# Substitutions in a nanobody against the Obg domain

The target was the Obg domain of GTPase Obg from Mesomycoplasma hyopneumoniae.

Target sequence: MRFVDYVSIEVVAGKGGDGIISFRREAHVDKGGPDGGDGGWGGSIYFVGDSGMNTLLPFYQTKKIFGYNGENGRPKRQTGANGKDIFIKVPLGTQVFLKKSLICDIILEKKYLIAKGGRGGLGNFHFRNSKNKAPRISENGELGQNFYLDLQLKVM

Starting nanobody, numbered sequentially along the chain: QVQLQESGGGLVQAGGSLRLSCTTSGRIFNNYQISWFRQAPGEEREFVGAIILIADQTDYADSVKGRFTISRDNAKNTFYLQMNSLKTEDTAVYYCAANEGPPSRNARNYDYWGQGTQVTVSS

Modelled complex:
């Protein structure tokens, strides 16, 4: 099969990184305050219209596409790195369907957001309050968007 | 099963160039990430760079960015690491690895590894 004008794929944008539980280490202090950093955002998945591309063949044997996960937070309130975005070329004239609903018509050579990466989780630094000056809780990163898409290349 | 085999290692003078190849047995689908790692004696494996096949998108460690380039030849099931402006600190065993899950710079996320090829950069 040399020409492909229709595929079904799953896209999974990156998970946000987790926030962590960490405490400062200082001389002559038994237990320092919280310093756990936040996770970074997960990477998003974009389609980019490409006038030089005329088939969906690159997707023919590809069932599932993953984005980069965000990195976890680190001590000293260091935020984890965001996952990189991924830009996937598709032919101009590609229609993107979610549950048979047209969500995107790729008619220009620009990027179109398809699946957004997940939000990074908060580190324990953010949970300090007057009643809990050394919290042992943090927030997990959120999952990125996960879609089952049908791609249809318009025949003109 | 994917099997990976590196080749092209050797001795090269500082400032020189070398191209490594990673040949795969079995079929590599576009959902794979192919990465290069390196390991000097007594050190942990260090991420060098990766290609996300479906996106034809590359990612490089800061230490090699601008000097190293990853490319592929799908017809030959081969991936290349072009190493330019080599420095003595680039001396290491170089590995290629494959991951079919989320892209990652972490060696622990790779299930398929080659046996490595030695690169030695002399001053």
């Amino acid at each position: 099969m040399r020409f492909v004008d229709y595929v079904s794929i799953e896209v999974v944008a990156g998970k946000g990184g987790d926030g962590i539980i960490s405490f400062r280490r200082e001389a002559h202090v038994d237990k320092g305050g919280p310093d756990g950093g936040d996770g970074g955002w997960g990477g998003s998945i974009y389609f980019v219209g490409d006038s030089g591309m005329n088939t969906l063949l690159p997707f023919y044997q590809t069932k599932k596409i993953f984005g980069y996960n965000g990195e976890n937070g680190r001590p000293k309130r260091q935020t984890g790195a965001n996952g990189k975005d991924i830009f996937i070329k598709v032919p101009l004239g590609t229609q993107v369907f979610l549950k048979k609903s047209l969500i995107c018509d790729i008619i220009l050579e620009k990027k179109y957001l398809i699946a957004k990466g997940g939000r990074g989780g908060l580190g324990n630094f953010h949970f300090r309050n007057s009643k809990n000056k050394a919290p042992r809780i943090s927030e997990n990163g959120e999952l990125g968007q996960n879609f089952y898409l049908d791609l249809q290349l318009k025949v003109m | 099963q994917v099997q990976l085999q590196e080749s092209g290692g050797g001795l090269v003078q500082a400032g020189g160039s070398l191209r490594l190849s990673c040949t795969t047995s079995g079929r590599i689908f576009n959902n794979y990430q192919i990465s290069w790692f390196r390991q000097a004696p007594g050190e942990e494996r260090e991420f060098v760079g990766a290609i996300i096949l479906i996106a034809d998108q590359t990612d490089y460690a800061d230490s090699v960015k601008g000097r190293f380039t990853i490319s592929r030849d799908n017809a030959k099931n081969t991936f290349y690491l072009q190493m330019n402006s080599l420095k003595t600190e680039d001396t290491a065993v170089y590995y290629c690895a494959a991951n079919e899950g989320p892209p990652s710079r972490n060696a622990r996320n790779y299930d398929y590894w080659g046996q490595g090829t030695q690169v030695t950069v002399s001053s």

All structures and changes in binding described here came from computation, and none was measured.

1. The first design put aspartate in place of Asn109 in the nanobody's CDR3, and predicted affinity stayed about the same. Neither side chain made lasting contact with the target, so the new negative charge had no evident partner. Elsewhere, binder Ala55 settled against target Ile88, binder Gln57 against target Ile86, and binder Asp59 hydrogen-bonded to target Tyr68, all without a net benefit. The starting nanobody remained the parent sequence, the one on which the next design was built.

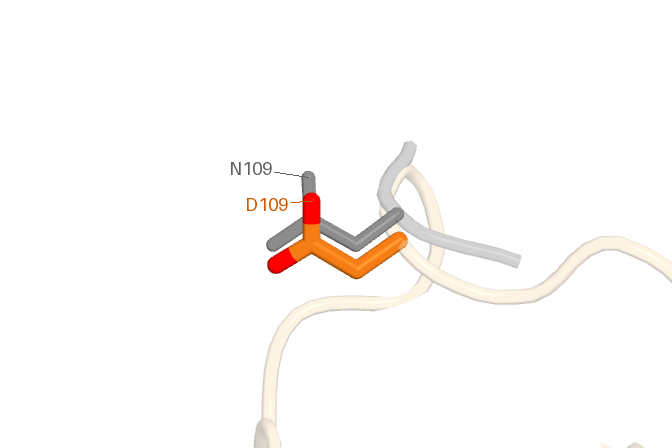
Aspartate in place of Asn109, with the old side chain gray and the new one orange; target residues, blue in close-ups, are too distant to appear here. The close-ups each come from a single predicted structure, whose polar contacts are dashed; only those that persist from model to model count as bonds in the text.

2. Tyrosine in place of Glu100, also in CDR3, left the calculation essentially indifferent. The glutamate had only grazed target Phe66, and the tyrosine only grazed target Lys64, so the aromatic ring found little to lie against. In CDR1, Asn31 gained contact with target Thr62 and a hydrogen bond to the backbone of target Lys64, while Arg27 lost its hydrogen bond to target Gln61. The substitution was not kept.

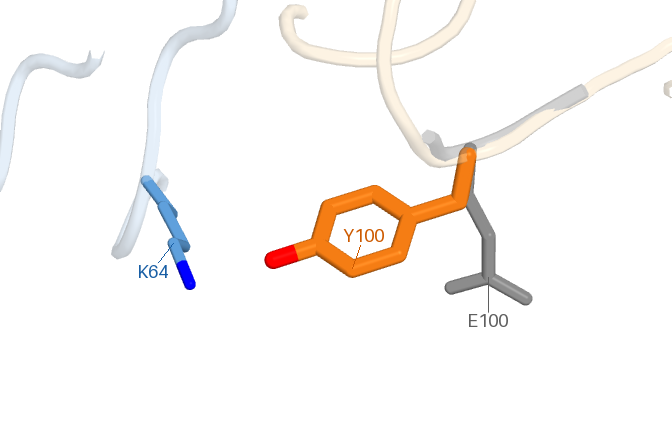
Tyrosine in place of Glu100, shown with target Lys64.

3. With glycine in place of Asn31 in CDR1, the nanobody was predicted to bind better. The asparagine had lightly brushed target Thr62 and Lys64, whereas glycine brushed only Thr62, and the hydrogen bond from binder Arg27 to target Gln61 disappeared. These contacts do not explain the gain. Glycine allows backbone angles that other residues resist, so it may have eased the loop's fit. This design became the parent sequence.

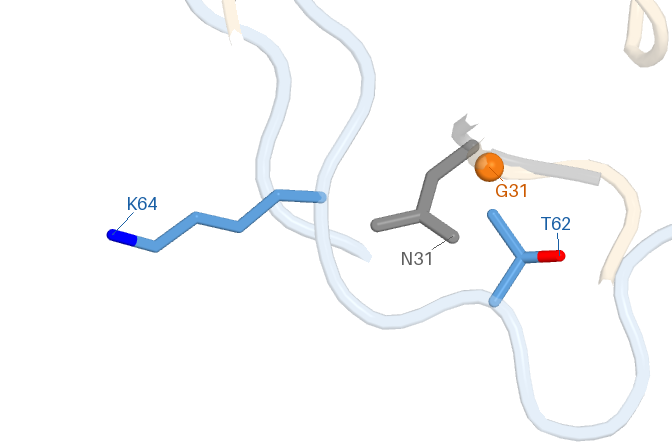
Glycine in place of Asn31, beside target Thr62 and Lys64.

4. Serine in place of Glu100, together with aspartate in place of Asn109, was disfavored by the calculation. Both CDR3 positions stayed peripheral: serine skimmed target Phe66 as glutamate had, and residue 109 still had no stable partner. Binder Ile54 even added contacts with target Pro58 and Thr62, so the interface offered no clear reason for the loss. The aspartate had been neutral on the earlier parent sequence, but that was not enough to blame the serine. The pair was dropped.

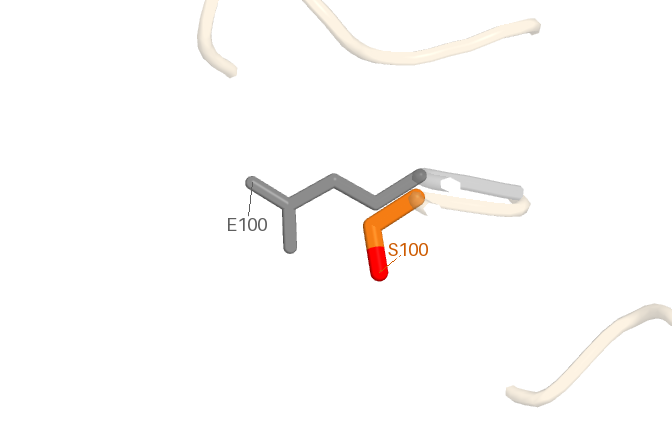
Serine in place of Glu100, with no target residue near enough to be drawn.

5. Tryptophan in place of Ala55 and tyrosine in place of Asp59, both in CDR2, produced a large predicted loss. The small alanine had sat just within reach of target Ile86, Phe87 and Ile88, while the aspartate had rested against target Lys84 and formed a salt bridge with it. The model could not place the new design reliably. Crowding of the target strand by tryptophan and removal of the charge pair were both plausible causes, but neither was tested alone. The parent sequence was retained.

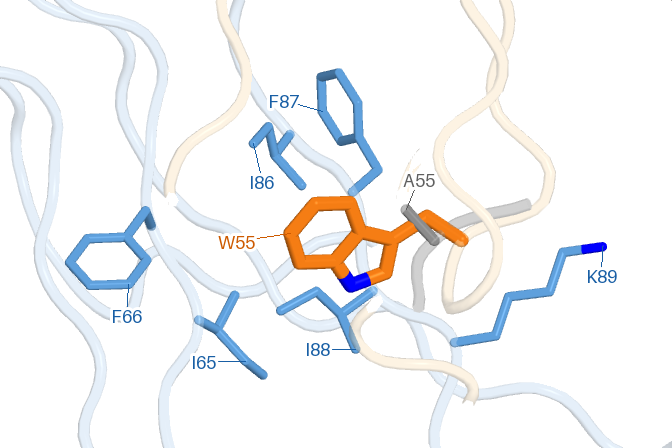
Tryptophan in place of Ala55, among target Ile65, Phe66, Ile86, Phe87, Ile88 and Lys89.

6. The next design carried valine in place of Ile52 in CDR2 and proline in place of Ala107 in CDR3, and predicted affinity increased. Valine, shorter by one carbon, preserved the hydrophobic contact with the ring of target Tyr68. Residue 107 made no persistent target contact in either form. Proline may have stiffened CDR3 in a useful shape, or valine may have fitted more comfortably, but the contacts could not distinguish these ideas. Both substitutions entered the parent sequence.

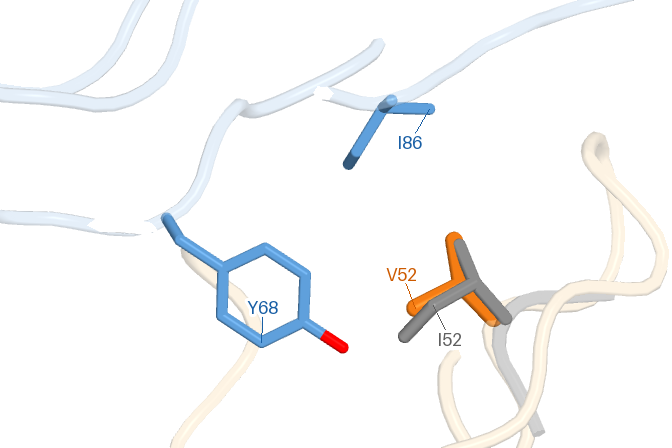
Valine in place of Ile52, with target Tyr68 and Ile86.

7. Leucine in place of Glu100 and tyrosine in place of Pro103 made the nanobody far less likely to bind, by the model. Leucine remained at the fringe of target Phe66. Further along CDR3, the proline had nestled against target Phe66, Gly67 and Tyr68. Tyrosine kept those contacts, reached target Ile86, and formed backbone-to-backbone hydrogen bonds with target Gly67 and Asn69. Binder Gln33 also gained a hydrogen bond to target Tyr68. The richer contacts gave no hint of the loss, which might have reflected the removal of proline's restraint on the loop. Neither substitution was kept.

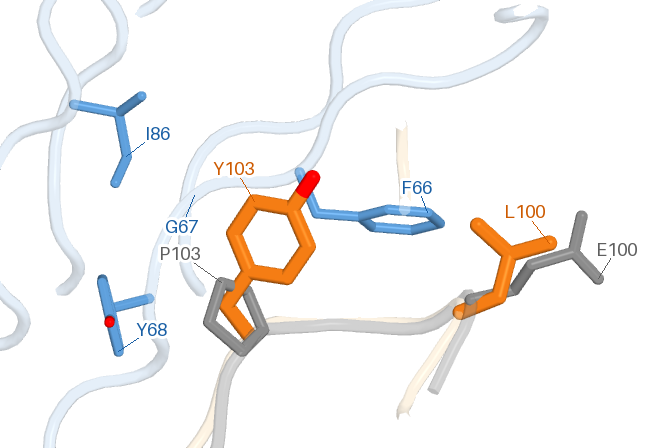
Tyrosine in place of Pro103 and leucine in place of Glu100, with target Phe66, Gly67, Tyr68 and Ile86.

8. Valine in place of Pro103, on its own, was strongly disfavored by the calculation. Valine still lay against target Gly67 and Tyr68 but no longer against Phe66, and binder Arg105 came near the similarly charged target Lys84. This design isolated position 103 and showed that a hydrophobic side chain of similar size was not enough. Since tyrosine had kept the Phe66 contact in another poorly performing design, proline's ring shape and constrained backbone seemed the likelier requirement. Pro103 stayed.

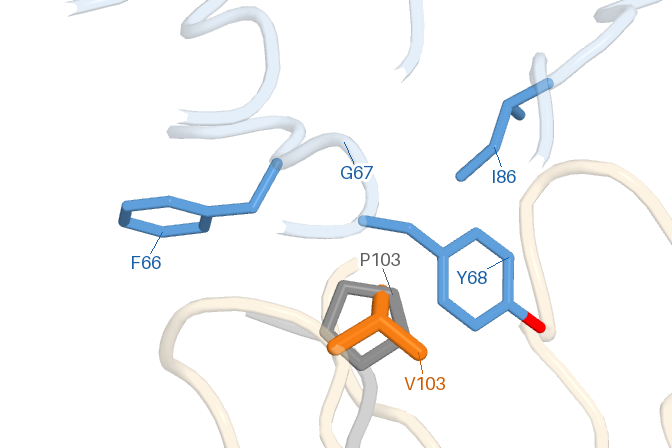
Valine in place of Pro103, near target Phe66, Gly67, Tyr68 and Ile86.

9. With tryptophan in place of Pro102 and glycine in place of Pro103, predicted affinity decreased sharply. In the parent sequence both CDR3 prolines had leaned on target Phe66, with Pro103 also covering target Gly67 and Tyr68. No dependable bound arrangement emerged for the new design. Exchanging a compact, rigid pair for a bulky residue and a flexible one probably disturbed the loop, although their separate effects were unknown. The design was discarded.

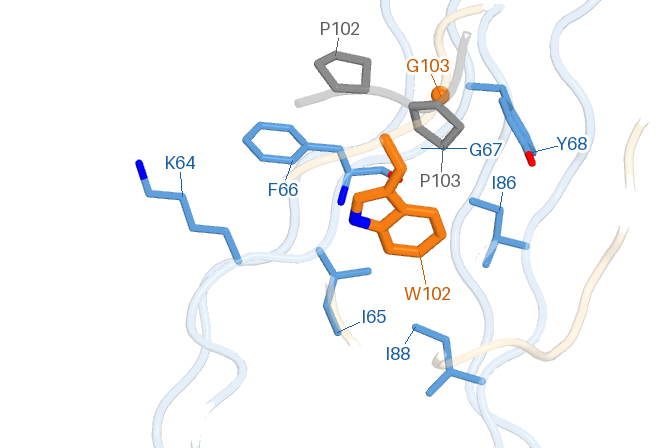
Tryptophan in place of Pro102 and glycine in place of Pro103, with target Lys64 through Tyr68, Ile86 and Ile88.

10. A design with tyrosine in place of Gln57 and aspartate in place of Thr58, both in CDR2, was predicted to bind far worse. The glutamine had hydrogen-bonded to the backbone of target Asp85 and Phe87, while the threonine had scarcely met target Lys84. The new complex was too uncertain for its contacts to be read. A glutamine amide can both donate and accept hydrogen bonds along a strand edge, in a geometry that tyrosine would struggle to copy, though the aspartate may also have contributed. The parent sequence was unchanged.

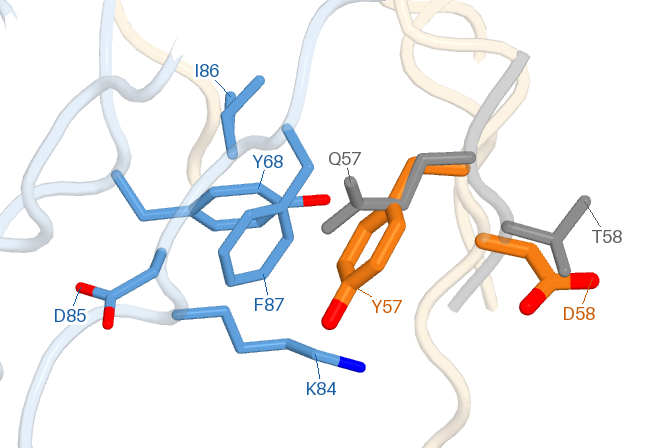
Tyrosine in place of Gln57 and aspartate in place of Thr58, with target Tyr68 and Lys84 through Phe87.

11. Glycine in place of Asn30 in CDR1, combined with asparagine in place of Pro102 in CDR3, gave a predicted loss. Binder Asn30 had hydrogen-bonded to the backbone of target Pro58, whereas glycine used its own backbone to bond to target Thr62. The new Asn102 held on to target Phe66, met target Asn69, and hydrogen-bonded to both Asn69 and the backbone of target Gly67. Binder Arg105 again approached target Lys84. The new polar contacts apparently did not make up for what was removed, and the pair was set aside.

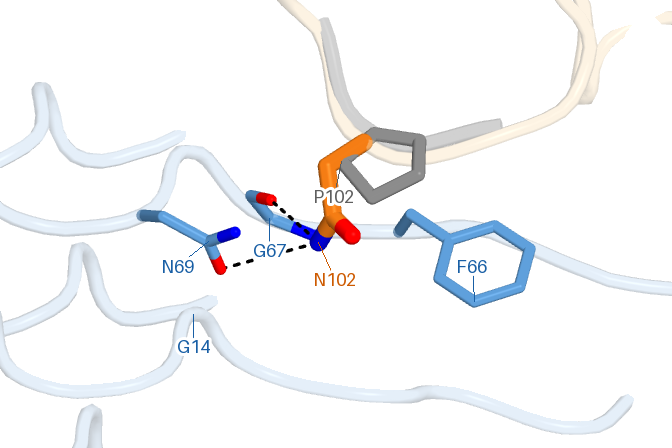
Asparagine in place of Pro102, with target Gly14, Phe66, Gly67 and Asn69.

12. Serine in place of Asn30, again with asparagine in place of Pro102, was heavily disfavored by the calculation. Serine preserved the hydrogen bond to the backbone of target Pro58 and added bonds to target Thr62. Binder Asn102 contacted target Phe66 and bonded to the backbone of target Gly67, but its neighbor Pro103 lost contact with Gly67. That slip in CDR3 may have mattered, and a bond to Pro58 was evidently no guarantee of a good result. Neither substitution went forward.

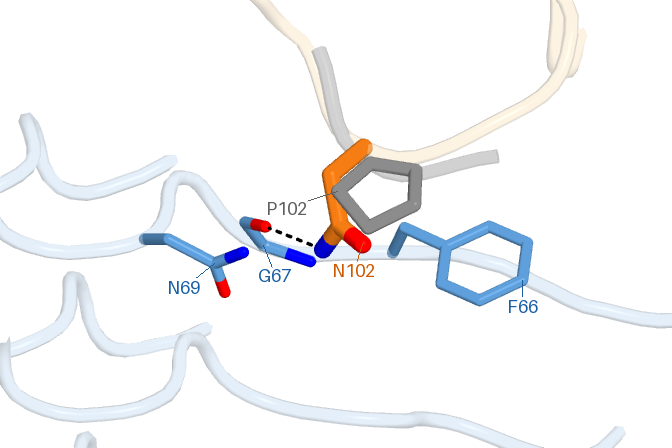
Asparagine in place of Pro102, beside target Phe66, Gly67 and Asn69.

13. Phenylalanine in place of both Asn30 and Pro102 led to a steep decrease in predicted affinity. Binder Phe30 rested on target Pro58, but its ring could not supply the former hydrogen bond. Binder Phe102 spread across target Val12, Phe66 and Asn69. The added hydrophobic surface may have been outweighed by the missing polar contact or by altered loop shape. The parent sequence was kept.

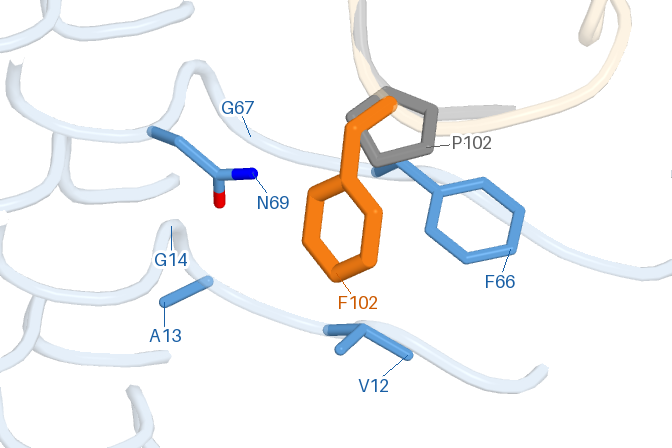
Phenylalanine in place of Pro102, with target Val12, Ala13, Gly14, Phe66, Gly67 and Asn69.

14. Asparagine in place of Pro102, this time alone, made no appreciable difference to predicted binding. It lay against target Phe66 and Asn69 and hydrogen-bonded to Asn69 and the Gly67 backbone, perhaps offsetting the loss of proline's rigidity. Binder Arg105 neared target Lys84 here too, so that approach did not by itself bring a loss. The comparison pointed to the replacement of Asn30 as the likely problem in designs 11 and 12, at least alongside Asn102. Pro102 was retained.

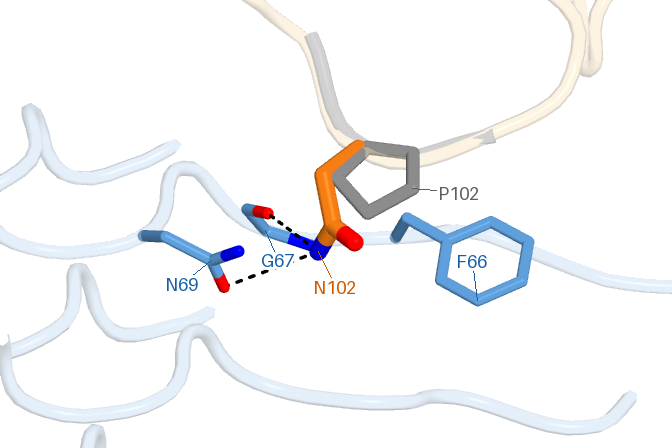
Asparagine in place of Pro102, shown with target Phe66, Gly67 and Asn69.

15. Proline in place of Phe29 in CDR1, with serine in place of Glu100 in CDR3, was favored by the calculation. The phenylalanine had lain against target Gln61, whereas proline had no consistent target contact. Serine, like glutamate, only skimmed target Phe66. Binder Ile54 gained contact with target Pro58, but this had also happened in disfavored designs and could not explain the gain alone. Proline may have helped shape CDR1, although neither substitution was isolated. Both were carried forward.

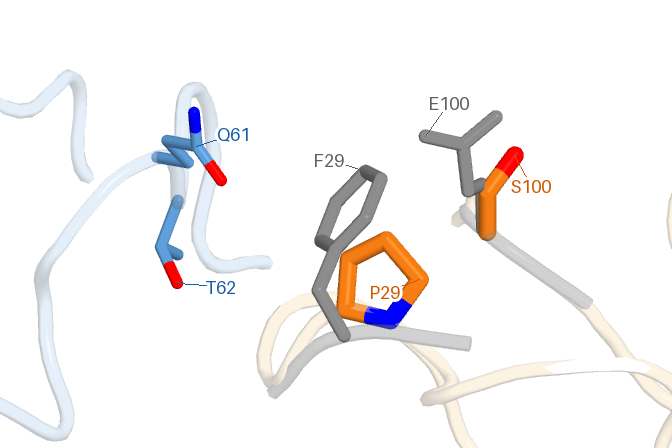
Proline in place of Phe29 and serine in place of Glu100, with target Gln61 and Thr62.

Design 15 was the best overall, combining Pro29, Gly31, Val52, Ser100 and Pro107. It was predicted to bind far better than the starting nanobody, and its interface was modelled with confidence.

Final sequence: QVQLQESGGGLVQAGGSLRLSCTTSGRIPNGYQISWFRQAPGEEREFVGAIVLIADQTDYADSVKGRFTISRDNAKNTFYLQMNSLKTEDTAVYYCAANSGPPSRNPRNYDYWGQGTQVTVSS

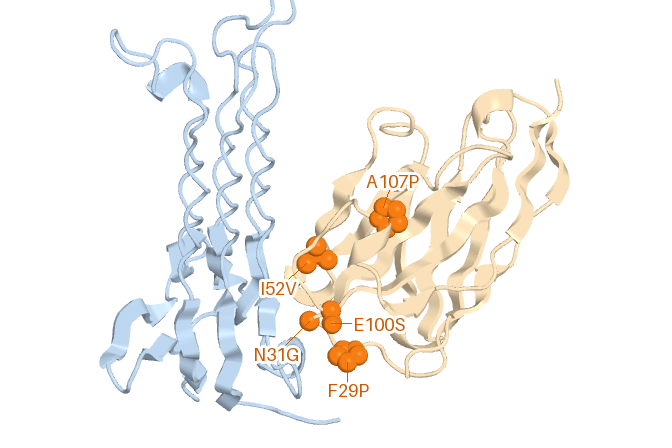
The whole final complex, with the target pale blue, the nanobody pale orange, and side chains that differ from the start as orange spheres.

The predictions favored a binder that preserved its central contacts. In CDR2, these were aliphatic side chains, with Val52 on target Tyr68 and Ile54 on target Pro58, Phe59, Ile65 and Ile88. Beside them, the Gln57 amide bonded to the backbone of target Asp85 and Phe87, and acidic Asp59 paired with target Lys84. Ile54 was never varied, and Gln57 and Asp59 were changed only alongside other residues, so their individual importance remained an inference. In CDR1, asparagine was preferred at position 30, bonding to the backbone of target Pro58. In CDR3, proline was preferred at 103, against target Phe66 through Tyr68, while 102 accepted proline or asparagine. Binder Arg105 ended up near the like-charged target Lys84, and no alternative was tried there.

The calculation disfavored every design that replaced Asn30 or Pro103, or that introduced large aromatic residues at these central positions, even when contacts multiplied. Its gains came with smaller side chains and prolines, mostly at the margins of the interface, where they may have helped the loops present the contacts they already had.